# A nanobody against a maleylpyruvate isomerase metal-binding domain

The target is a protein annotated as containing the metal-binding domain of mycothiol-dependent maleylpyruvate isomerase. The site is mostly helical. Target Ala83, Ala84, Leu86 and Ala87 form a low, nonpolar patch, with Arg79, Ser80, Ala10 and Lys14 nearby, while Leu51, Glu58 and a loop from Gly59 to Pro61 make up one flank.

The binder is a 122-residue nanobody with three recognition loops, CDR1 to CDR3, numbered sequentially along its chain. All structures and binding effects described here, however plausible, are computed predictions and not measurements.

Target sequence: MTTVSVEDLARACKSVGDLLAEVRPEQWKAPTPCTEWNVREVVAHLVGMDLVFAAMIEGGPMPERGVDRLGDDPVGAYRSSSAALLAAFSGPGVLERSYRGPLGSATGAERLQIRLYDLLAHGWDLAQATQVPARLPEDVAERALAFAQAQLSSQSRTGRFAEPRPVEETAPAIDRLAGFLGRPVPPQL

Starting nanobody: QVQLQESGGGLVQAGGSLRLSCAVSGSTSIADYMGWYRQAPGKQREFVASITSNGSTRYRDSVKGRFTISRDNAKNTVYLQMNSLKPEDTAVYYCNAVFWTDSPHVPIHIYWGQGTQVTVSS

Backbone model:
């Protein structure tokens, strides 16, 4: 299994941030493949999860639910939360140390990989909703898909992801990851 | 070359105050994120406070209401005002800074200072 790094997470975070910088003002209320969430709400979820993972690593209290962290600058809010996330994972010994989370104890490296494939899936959701290319790194998406496949073959998907949906084997890795995580991926042209 | 220099640490009695500074040199831009962290002997480094380029702040619960983070963008400097200090606040305090780049291959730079000792006597 190829080792995932903080640099992989940083590349994914940057790609999503760059996508968000291209979202037009009228698109922030557009529906997404996450049927419960429009674009703004997906981004609020990403920001919240960045801070949840940072708190888990740093040993701090979980962020308060129901707080609007986007305000008038959702792109800035996302870049700030992703910077906090990356700072947390960059600490010495973090990737080898064990941390408690909703799925039990896992290493910092495993936590990073979980954050990574979830982030990439939502990057896909945002790209679909806005028609802005996410430019998510394909090599990172391949590694994230491999990890997600290994993890979810041995753990319950209940409450986390819908059942995998078929996607062509020749499709981009990001589309195959989205399908594996239960998204309805459109056929290739 | 970007460097972070902490200052303002020292010995203080419980209930006292200190003001830490972290000056960023070698960059023409301000950091997208600056944070203060601390590490007591034998313990894991822990988050204390952070501030973003647009002024949004976060605090560890145990310091909320006692510590205030601020920044002076003209001086490229972040401050941590620490009031009502307790012996439990004794640690080496580290500053960090995070810069997003315009490169997809090296998207971020993260810098750490060398740390400044804060000792709170009972």
């Amino acid at each position: 299994m190829t080792t995932v790094s903080v640099e992989d997470l940083a590349r994914a975070c940057k790609s999503v941030g760059d996508l968000l910088a291209e979202v037009r003002p009228e698109q922030w209320k557009a529906p997404t493949p996450c049927t419960e969430w429009n674009v703004r709400e997906v981004v609020a979820h990403l920001v919240g999860m960045d801070l949840v993972f940072a708190a888990m690593i740093e040993g701090g209290p979980m962020p308060e639910r129901g707080v609007d962290r986007l305000g008038d600058d959702p792109v800035g809010a996302y870049r700030s939360s992703s910077a906090a996330l990356l700072a947390a994972f960059s600490g010495p010994g973090v990737l080898e140390r064990s941390y408690r989370g909703p799925l039990g104890s896992a290493t910092g490296a495993e936590r990073l990989q979980i954050r990574l494939y979830d982030l990439l899936a939502h990057g896909w959701d945002l790209a679909q909703a806005t028609q802005v290319p996410a430019r998510l790194p394909e090599d990172v998406a391949e590694r994230a898909l491999a990890f997600a496949q290994a993890q979810l073959s041995s753990q319950s998907r209940t409450g986390r992801f819908a059942e995998p949906r078929p996607v062509e084997e020749t499709a981009p890795a990001i589309d195959r990851l989205a399908g594996f995580l239960g998204r309805p991926v459109p056929p290739q042209l | 070359q970007v460097q972070l220099q902490e200052s303002g640490g020292g010995l203080v009695q419980a209930g006292g105050s200190l003001r830490l500074s972290c000056a960023v040199s070698g960059s023409t831009s301000i950091a997208d994120y600056m944070g203060w962290y601390r590490q007591a002997p034998g313990k894991q480094r822990e988050f204390v406070a952070s501030i973003t380029s647009n002024g949004s702040t976060r605090y560890r619960d145990s310091v909320k209401g006692r510590f205030t983070i601020s920044r002076d963008n003209a001086k490229n400097t972040v401050y941590l005002q620490m009031n009502s200090l307790k012996p439990e606040d004794t640690a080496v305090y580290y500053c960090n800074a995070v810069f997003w780049t315009d490169s997809p291959h090296v998207p971020i730079h993260i810098y750490w200072g060398q740390g400044t000792q804060v000792t709170v006597s009972s």

Each mutant carries one new mutation and is compared with the best design so far, from which it is made.

## CDR1 and CDR2 along the helical face

The first mutation is binder Tyr33 to Arg, replacing a CDR1 ring that lies across target Ala83, Ala84 and Ala87. Predicted affinity is about the same, and the starting design stays. The nanobody adopts a different pose, however, with the arginine hydrogen-bonding to the backbone of target Ala55, Gly59 and Gly60 and touching Met56 and Met62. The result therefore does not show that the alanine patch accepts a charge.

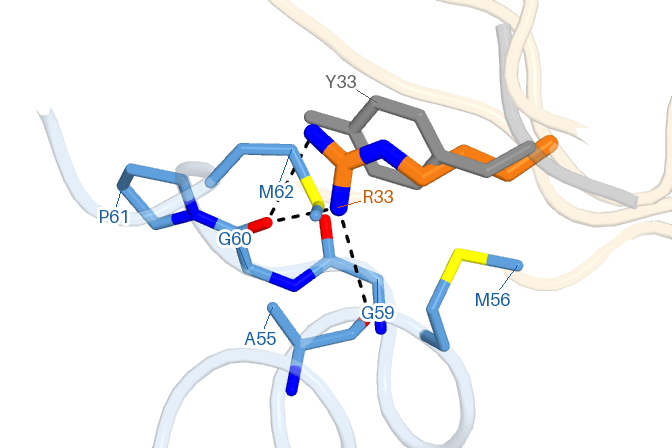
Binder Tyr33 to Arg near target Ala55, Met56 and Gly59 to Met62, with the old binder laid onto the new pose; in the close-ups the old side chain is gray, the new one orange and the target's residues blue. These views use one predicted model apiece and draw its polar contacts as dashes; the text follows the consensus of the predictions, so the two can differ.

Binder Ser56, in CDR2, makes no lasting contact with the target. With Ser56 to Leu the predicted effect is positive, and the mutation is kept. The leucine reaches target Leu51, while binder Asp61 leaves target Pro61 and binder Val98 leaves target Ala83. Burying two nonpolar side chains together plausibly outweighs those losses.

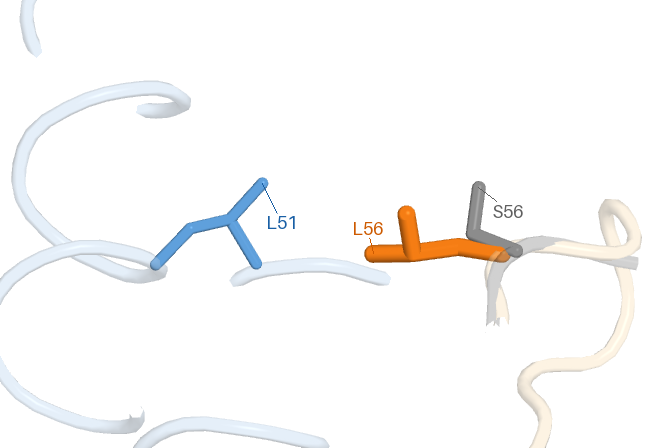
Binder Ser56 to Leu beside target Leu51, with the old binder laid onto the new pose.

Binder Tyr33 to Leu puts a branched side chain in place of the ring on the three target alanines. This mutant is a poorer predicted binder and is set aside. Leucine touches target Ala83 and Ala84 but misses Ala87, and binder Leu56 and Ile108 also lose contacts, although others form on the Glu58 flank. In this pose, a broad ring probably covers the shallow patch better.

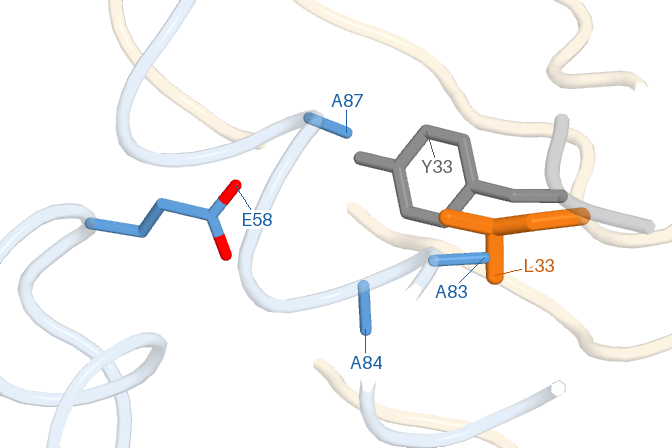
Binder Tyr33 to Leu with target Glu58, Ala83, Ala84 and Ala87.

In CDR2, binder Thr52 rests against target Ser80, and Thr52 to Ser removes its methyl group. The result is a predicted loss, so threonine stays. Serine only grazes target Ser80, which suggests that the methyl helps fill the space between the proteins.

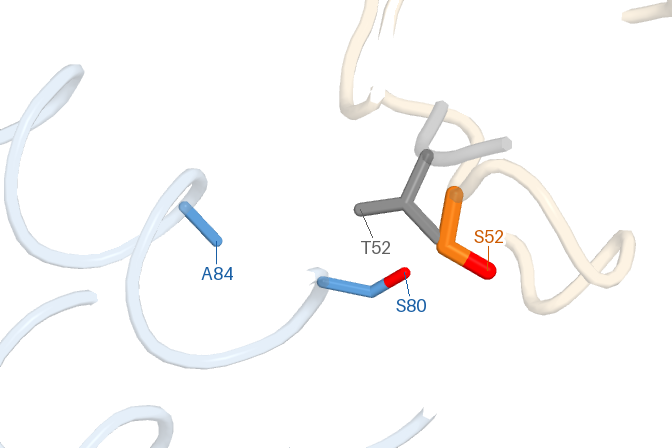
Binder Thr52 to Ser with target Ser80 and Ala84.

Binder Thr52 to Arg places a long, charged side chain at the same contact with target Ser80. It is strongly disfavored by the calculation. Arginine still touches target Ser80 and extends to Leu51, which binder Leu56 no longer contacts. It may displace the leucine while bringing an unpaired charge into the interface. Threonine seems to fit where both a smaller and a much larger residue do not.

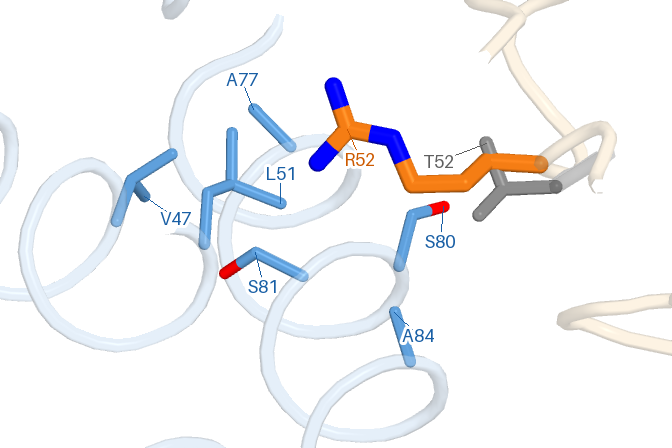
Binder Thr52 to Arg with target Leu51, Ser80 and their neighbors.

## Around target Arg79

Binder Trp100, in CDR3, contacts target Cys13, Lys14, Ser82, Ala83 and Leu86 and hydrogen-bonds to the Arg79 backbone. Trp100 to Leu yields a better predicted binder, which becomes the best design so far. Leucine touches only target Arg79 and Ala83, with a backbone hydrogen bond to Arg79, and binder Thr101 loses its bond to target Lys14.

Elsewhere, binder Asp32 gains a salt bridge with target Arg79, binder Arg58 meets target Leu51, and binder Asp61 forms a backbone hydrogen bond with target Gly59. Removing the bulky ring may let the whole nanobody settle more comfortably.

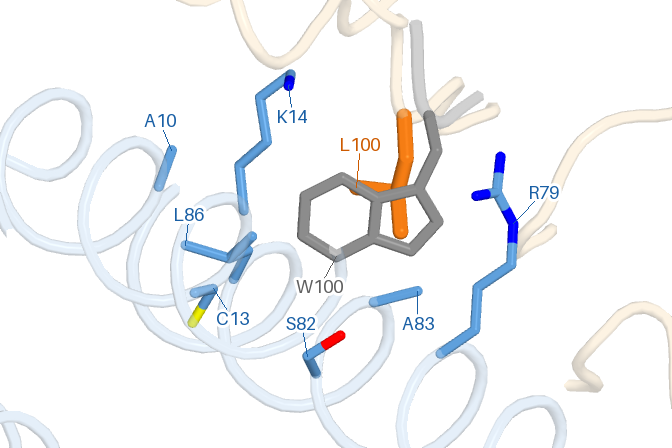
Binder Trp100 to Leu among target Cys13, Lys14, Arg79, Ser82, Ala83 and Leu86.

Binder Asp32 to Trp exchanges the CDR1 acid paired with target Arg79 for a large aromatic group. Predicted affinity is far lower, and aspartate stays. No reliable pose emerges, so the new contacts are unknown, but loss of the charge pair and added bulk are both reasonable suspects.

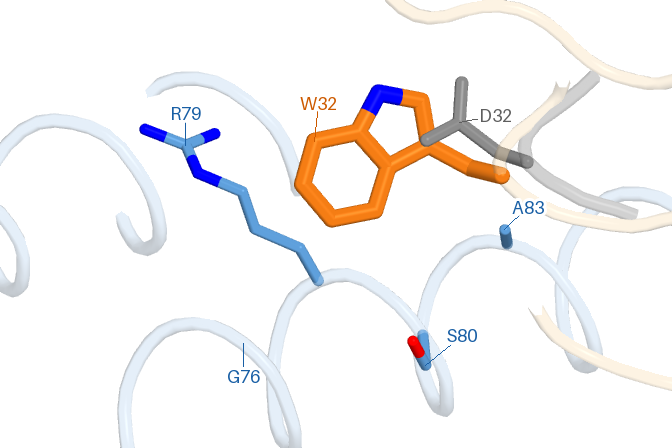
Binder Asp32 to Trp with target Gly76, Arg79, Ser80 and Ala83.

Binder Leu100 to Tyr returns a ring to the position that contacts target Arg79 and Ala83. The predicted effect is strongly negative, so leucine is retained. Tyrosine adds contacts with target Lys14 and Leu86 and a hydrogen bond to Ser82, but binder Asp61 and Asp102 lose their backbone bonds to target Gly59 and Lys14, respectively. Both aromatics at this position touch more of the target than leucine yet fare worse, perhaps because they hinder the fit elsewhere.

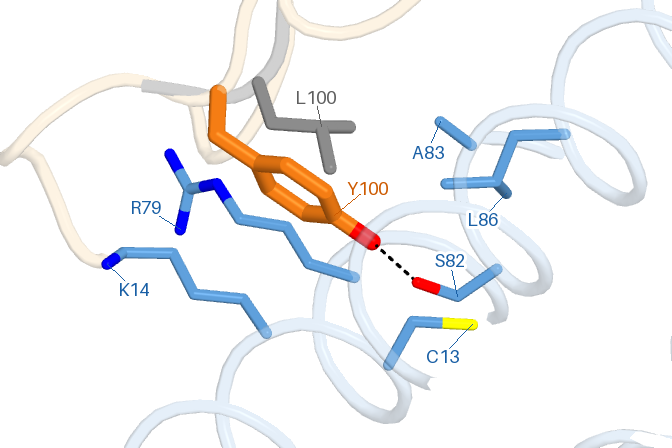
Binder Leu100 to Tyr among target Cys13, Lys14, Arg79, Ser82, Ala83 and Leu86.

## The borders of the site

Binder Arg58, in CDR2, forms a salt bridge with target Glu58, lies against Leu51 and hydrogen-bonds to that leucine's backbone. Arg58 to Tyr brings a large predicted loss and is discarded. The pose shifts, leaving tyrosine against target Gly59 to Pro61, while the binder's framework residues Gln44 and Asp61 lose contacts. A neutral ring apparently cannot replace arginine's combination of reach, charge and hydrogen bonding.

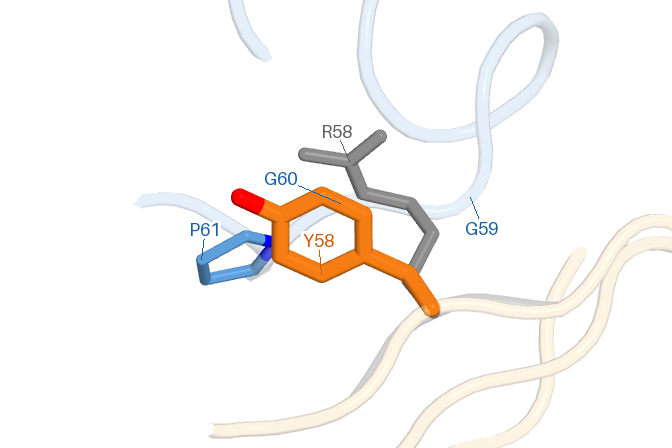
Binder Arg58 to Tyr beside target Gly59, Gly60 and Pro61, with the old binder laid onto the new pose.

Binder Ile108, in CDR3, sits against target Ala10 and Leu86. The calculation is essentially indifferent to Ile108 to Leu, and isoleucine stays. Leucine touches the same two residues, so nonpolar volume seems to matter more here than the position of the branch.

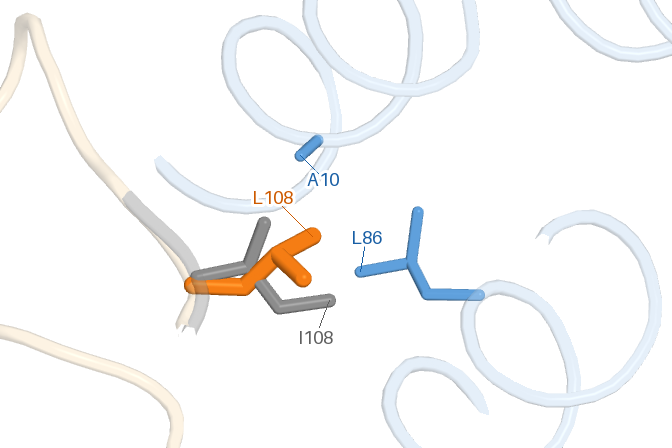
Binder Ile108 to Leu with target Ala10 and Leu86.

Binder Asp32 to Tyr offers target Arg79 a phenol ring in place of its salt-bridge partner. The mutant is a much poorer predicted binder and is not kept. Tyrosine lies against target Arg79, but the charge pair is gone, and binder Arg58 moves from target Leu51 to Ala54. Together with the tryptophan result, this suggests that a small acid suits the position, although charge and size are not tested separately.

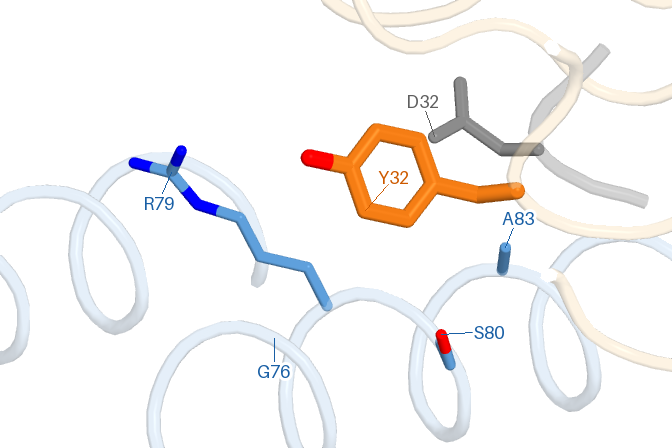
Binder Asp32 to Tyr with target Gly76, Arg79, Ser80 and Ala83.

Binder Ser103, in CDR3, only brushes target Lys14. Ser103 to Tyr makes predicted affinity much lower, so serine stays. The tyrosine finds no stable partner and the pose shifts, separating binder Arg58 from target Leu51 and binder Asp102 from target Lys14. Local contacts do not explain so large an effect; a change in loop shape is one possibility.

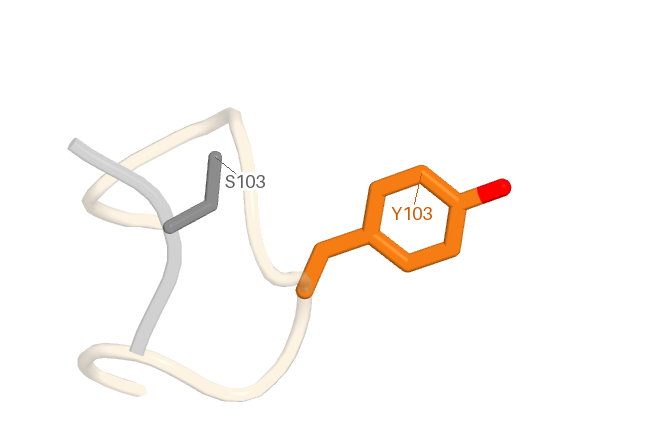
Binder Ser103 to Tyr, with the old binder laid onto the new pose and no target residue near enough to be drawn.

## The alanine patch and its surroundings

Binder Val98, in CDR3, touches only target Ala87 at this stage. Val98 to Leu is favored by the calculation and joins Leu56 and Leu100 in the best design so far. The longer side chain spans target Ala83, Leu86 and Ala87, probably covering nonpolar surface that valine leaves open. Binder Arg58 also packs against target Glu58, while binder Leu100 gives up target Ala83 and its hydrogen bond to Arg79.

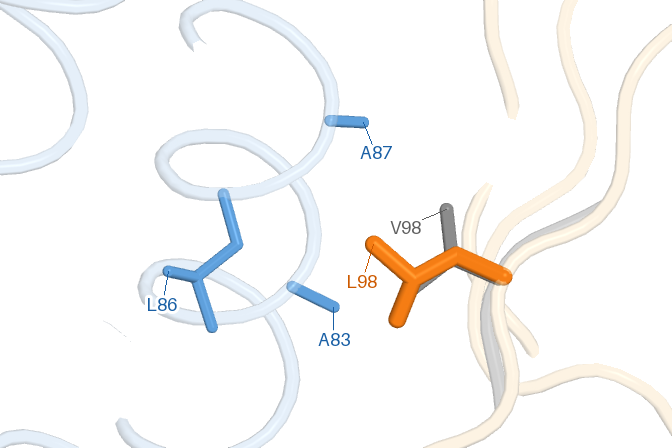
Binder Val98 to Leu with target Ala83, Leu86 and Ala87.

In CDR2, binder Ser50 is in marginal contact with target Glu58. With Ser50 to Tyr the predicted effect is about neutral, and serine is retained. The ring meets target Glu58 and Ala84, and binder Leu56 regains target Leu51, but binder Arg58 trades its hold on Leu51 for a bond to the target's Pro61 backbone. The gains and losses appear to cancel.

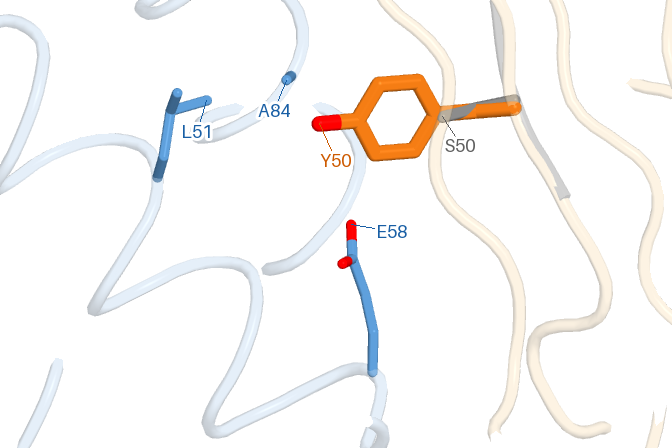
Binder Ser50 to Tyr with target Leu51, Glu58 and Ala84.

Binder Tyr33 to Phe removes the hydroxyl from the ring covering target Ala83, Ala84 and Ala87. There is no clear predicted gain or loss, so tyrosine stays. Phenylalanine keeps all three contacts, implying that the ring does the work and the hydroxyl adds little.

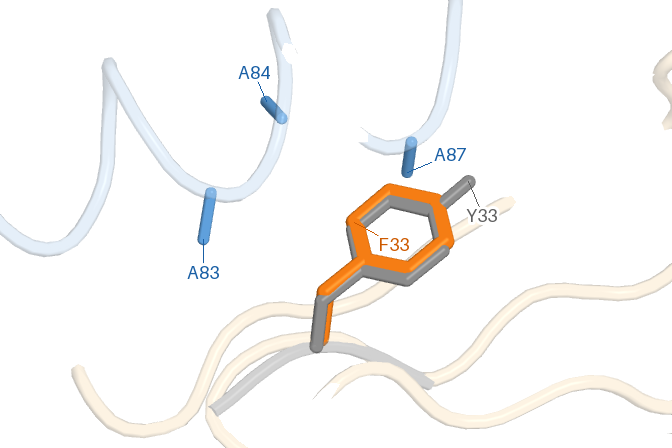
Binder Tyr33 to Phe with target Ala83, Ala84 and Ala87.

Binder Ser103 to Thr adds a methyl group at the slight contact with target Lys14. Predicted affinity hardly moves, and the mutation is not carried forward. Threonine grazes the lysine just as serine does. The position seems to tolerate either small polar residue, in contrast to tyrosine.

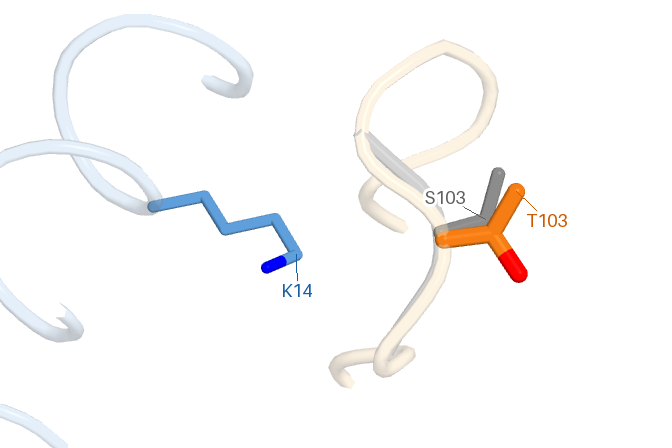
Binder Ser103 to Thr beside target Lys14.

Binder Arg58 to Ala cuts back the side chain that engages target Leu51 and Glu58. The calculation strongly disfavors it, and arginine stays. The nanobody takes a different pose, with the alanine against target Gly59. Since both a large and a small neutral replacement move the binder, arginine's polar bonds probably help fix its orientation.

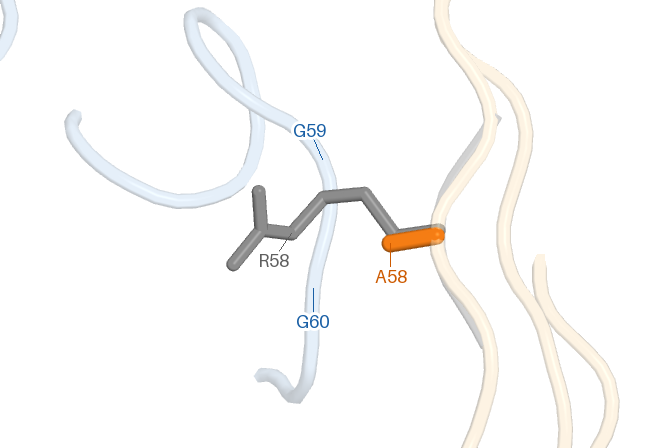
Binder Arg58 to Ala near target Gly59 and Gly60, with the old binder laid onto the new pose.

Binder Leu98 to Glu introduces an acid where leucine covers target Ala83, Leu86 and Ala87. The predicted loss is large, and leucine is kept. No trustworthy pose is found. A likely cause is that the carboxylate would have to shed its water against a nonpolar patch that offers no compensating charge.

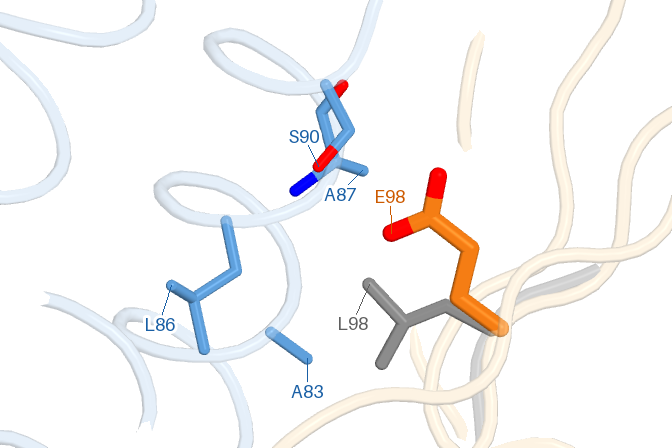
Binder Leu98 to Glu, laid onto the earlier design's pose, with target Ala83, Leu86, Ala87 and Ser90.

## The interface as a whole

The overall best design carries Ser56 to Leu, Trp100 to Leu and Val98 to Leu. It is a far better predicted binder than the starting nanobody, and its interface is modelled with confidence.

Final nanobody: QVQLQESGGGLVQAGGSLRLSCAVSGSTSIADYMGWYRQAPGKQREFVASITSNGLTRYRDSVKGRFTISRDNAKNTVYLQMNSLKPEDTAVYYCNALFLTDSPHVPIHIYWGQGTQVTVSS

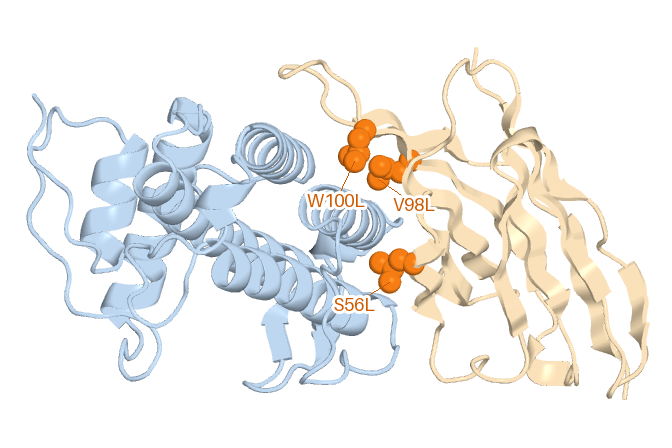
The whole final complex, with the target pale blue, the binder pale orange and the side chains that differ from the start as orange spheres.

The predictions favor a nonpolar cover for the target's patch from Ala83 to Ala87: an aromatic ring at binder position 33, leucine at 98, and isoleucine or leucine at 108. They also favor a charge pair on each side, binder Asp32 with target Arg79 and binder Arg58 with target Glu58. Threonine suits binder position 52, against target Ser80, and leucine suits position 100, against target Arg79. Leucine is also preferred to serine at binder position 56, although its contact with target Leu51 is not a steady feature of the final model.

The calculations argue against an acid at binder position 98, bulky rings at 32, 100 or 103, serine or arginine at 52, and giving up Arg58. On this target they favor side chains that fit without disturbing the two charge pairs, even when a larger residue would touch more surface.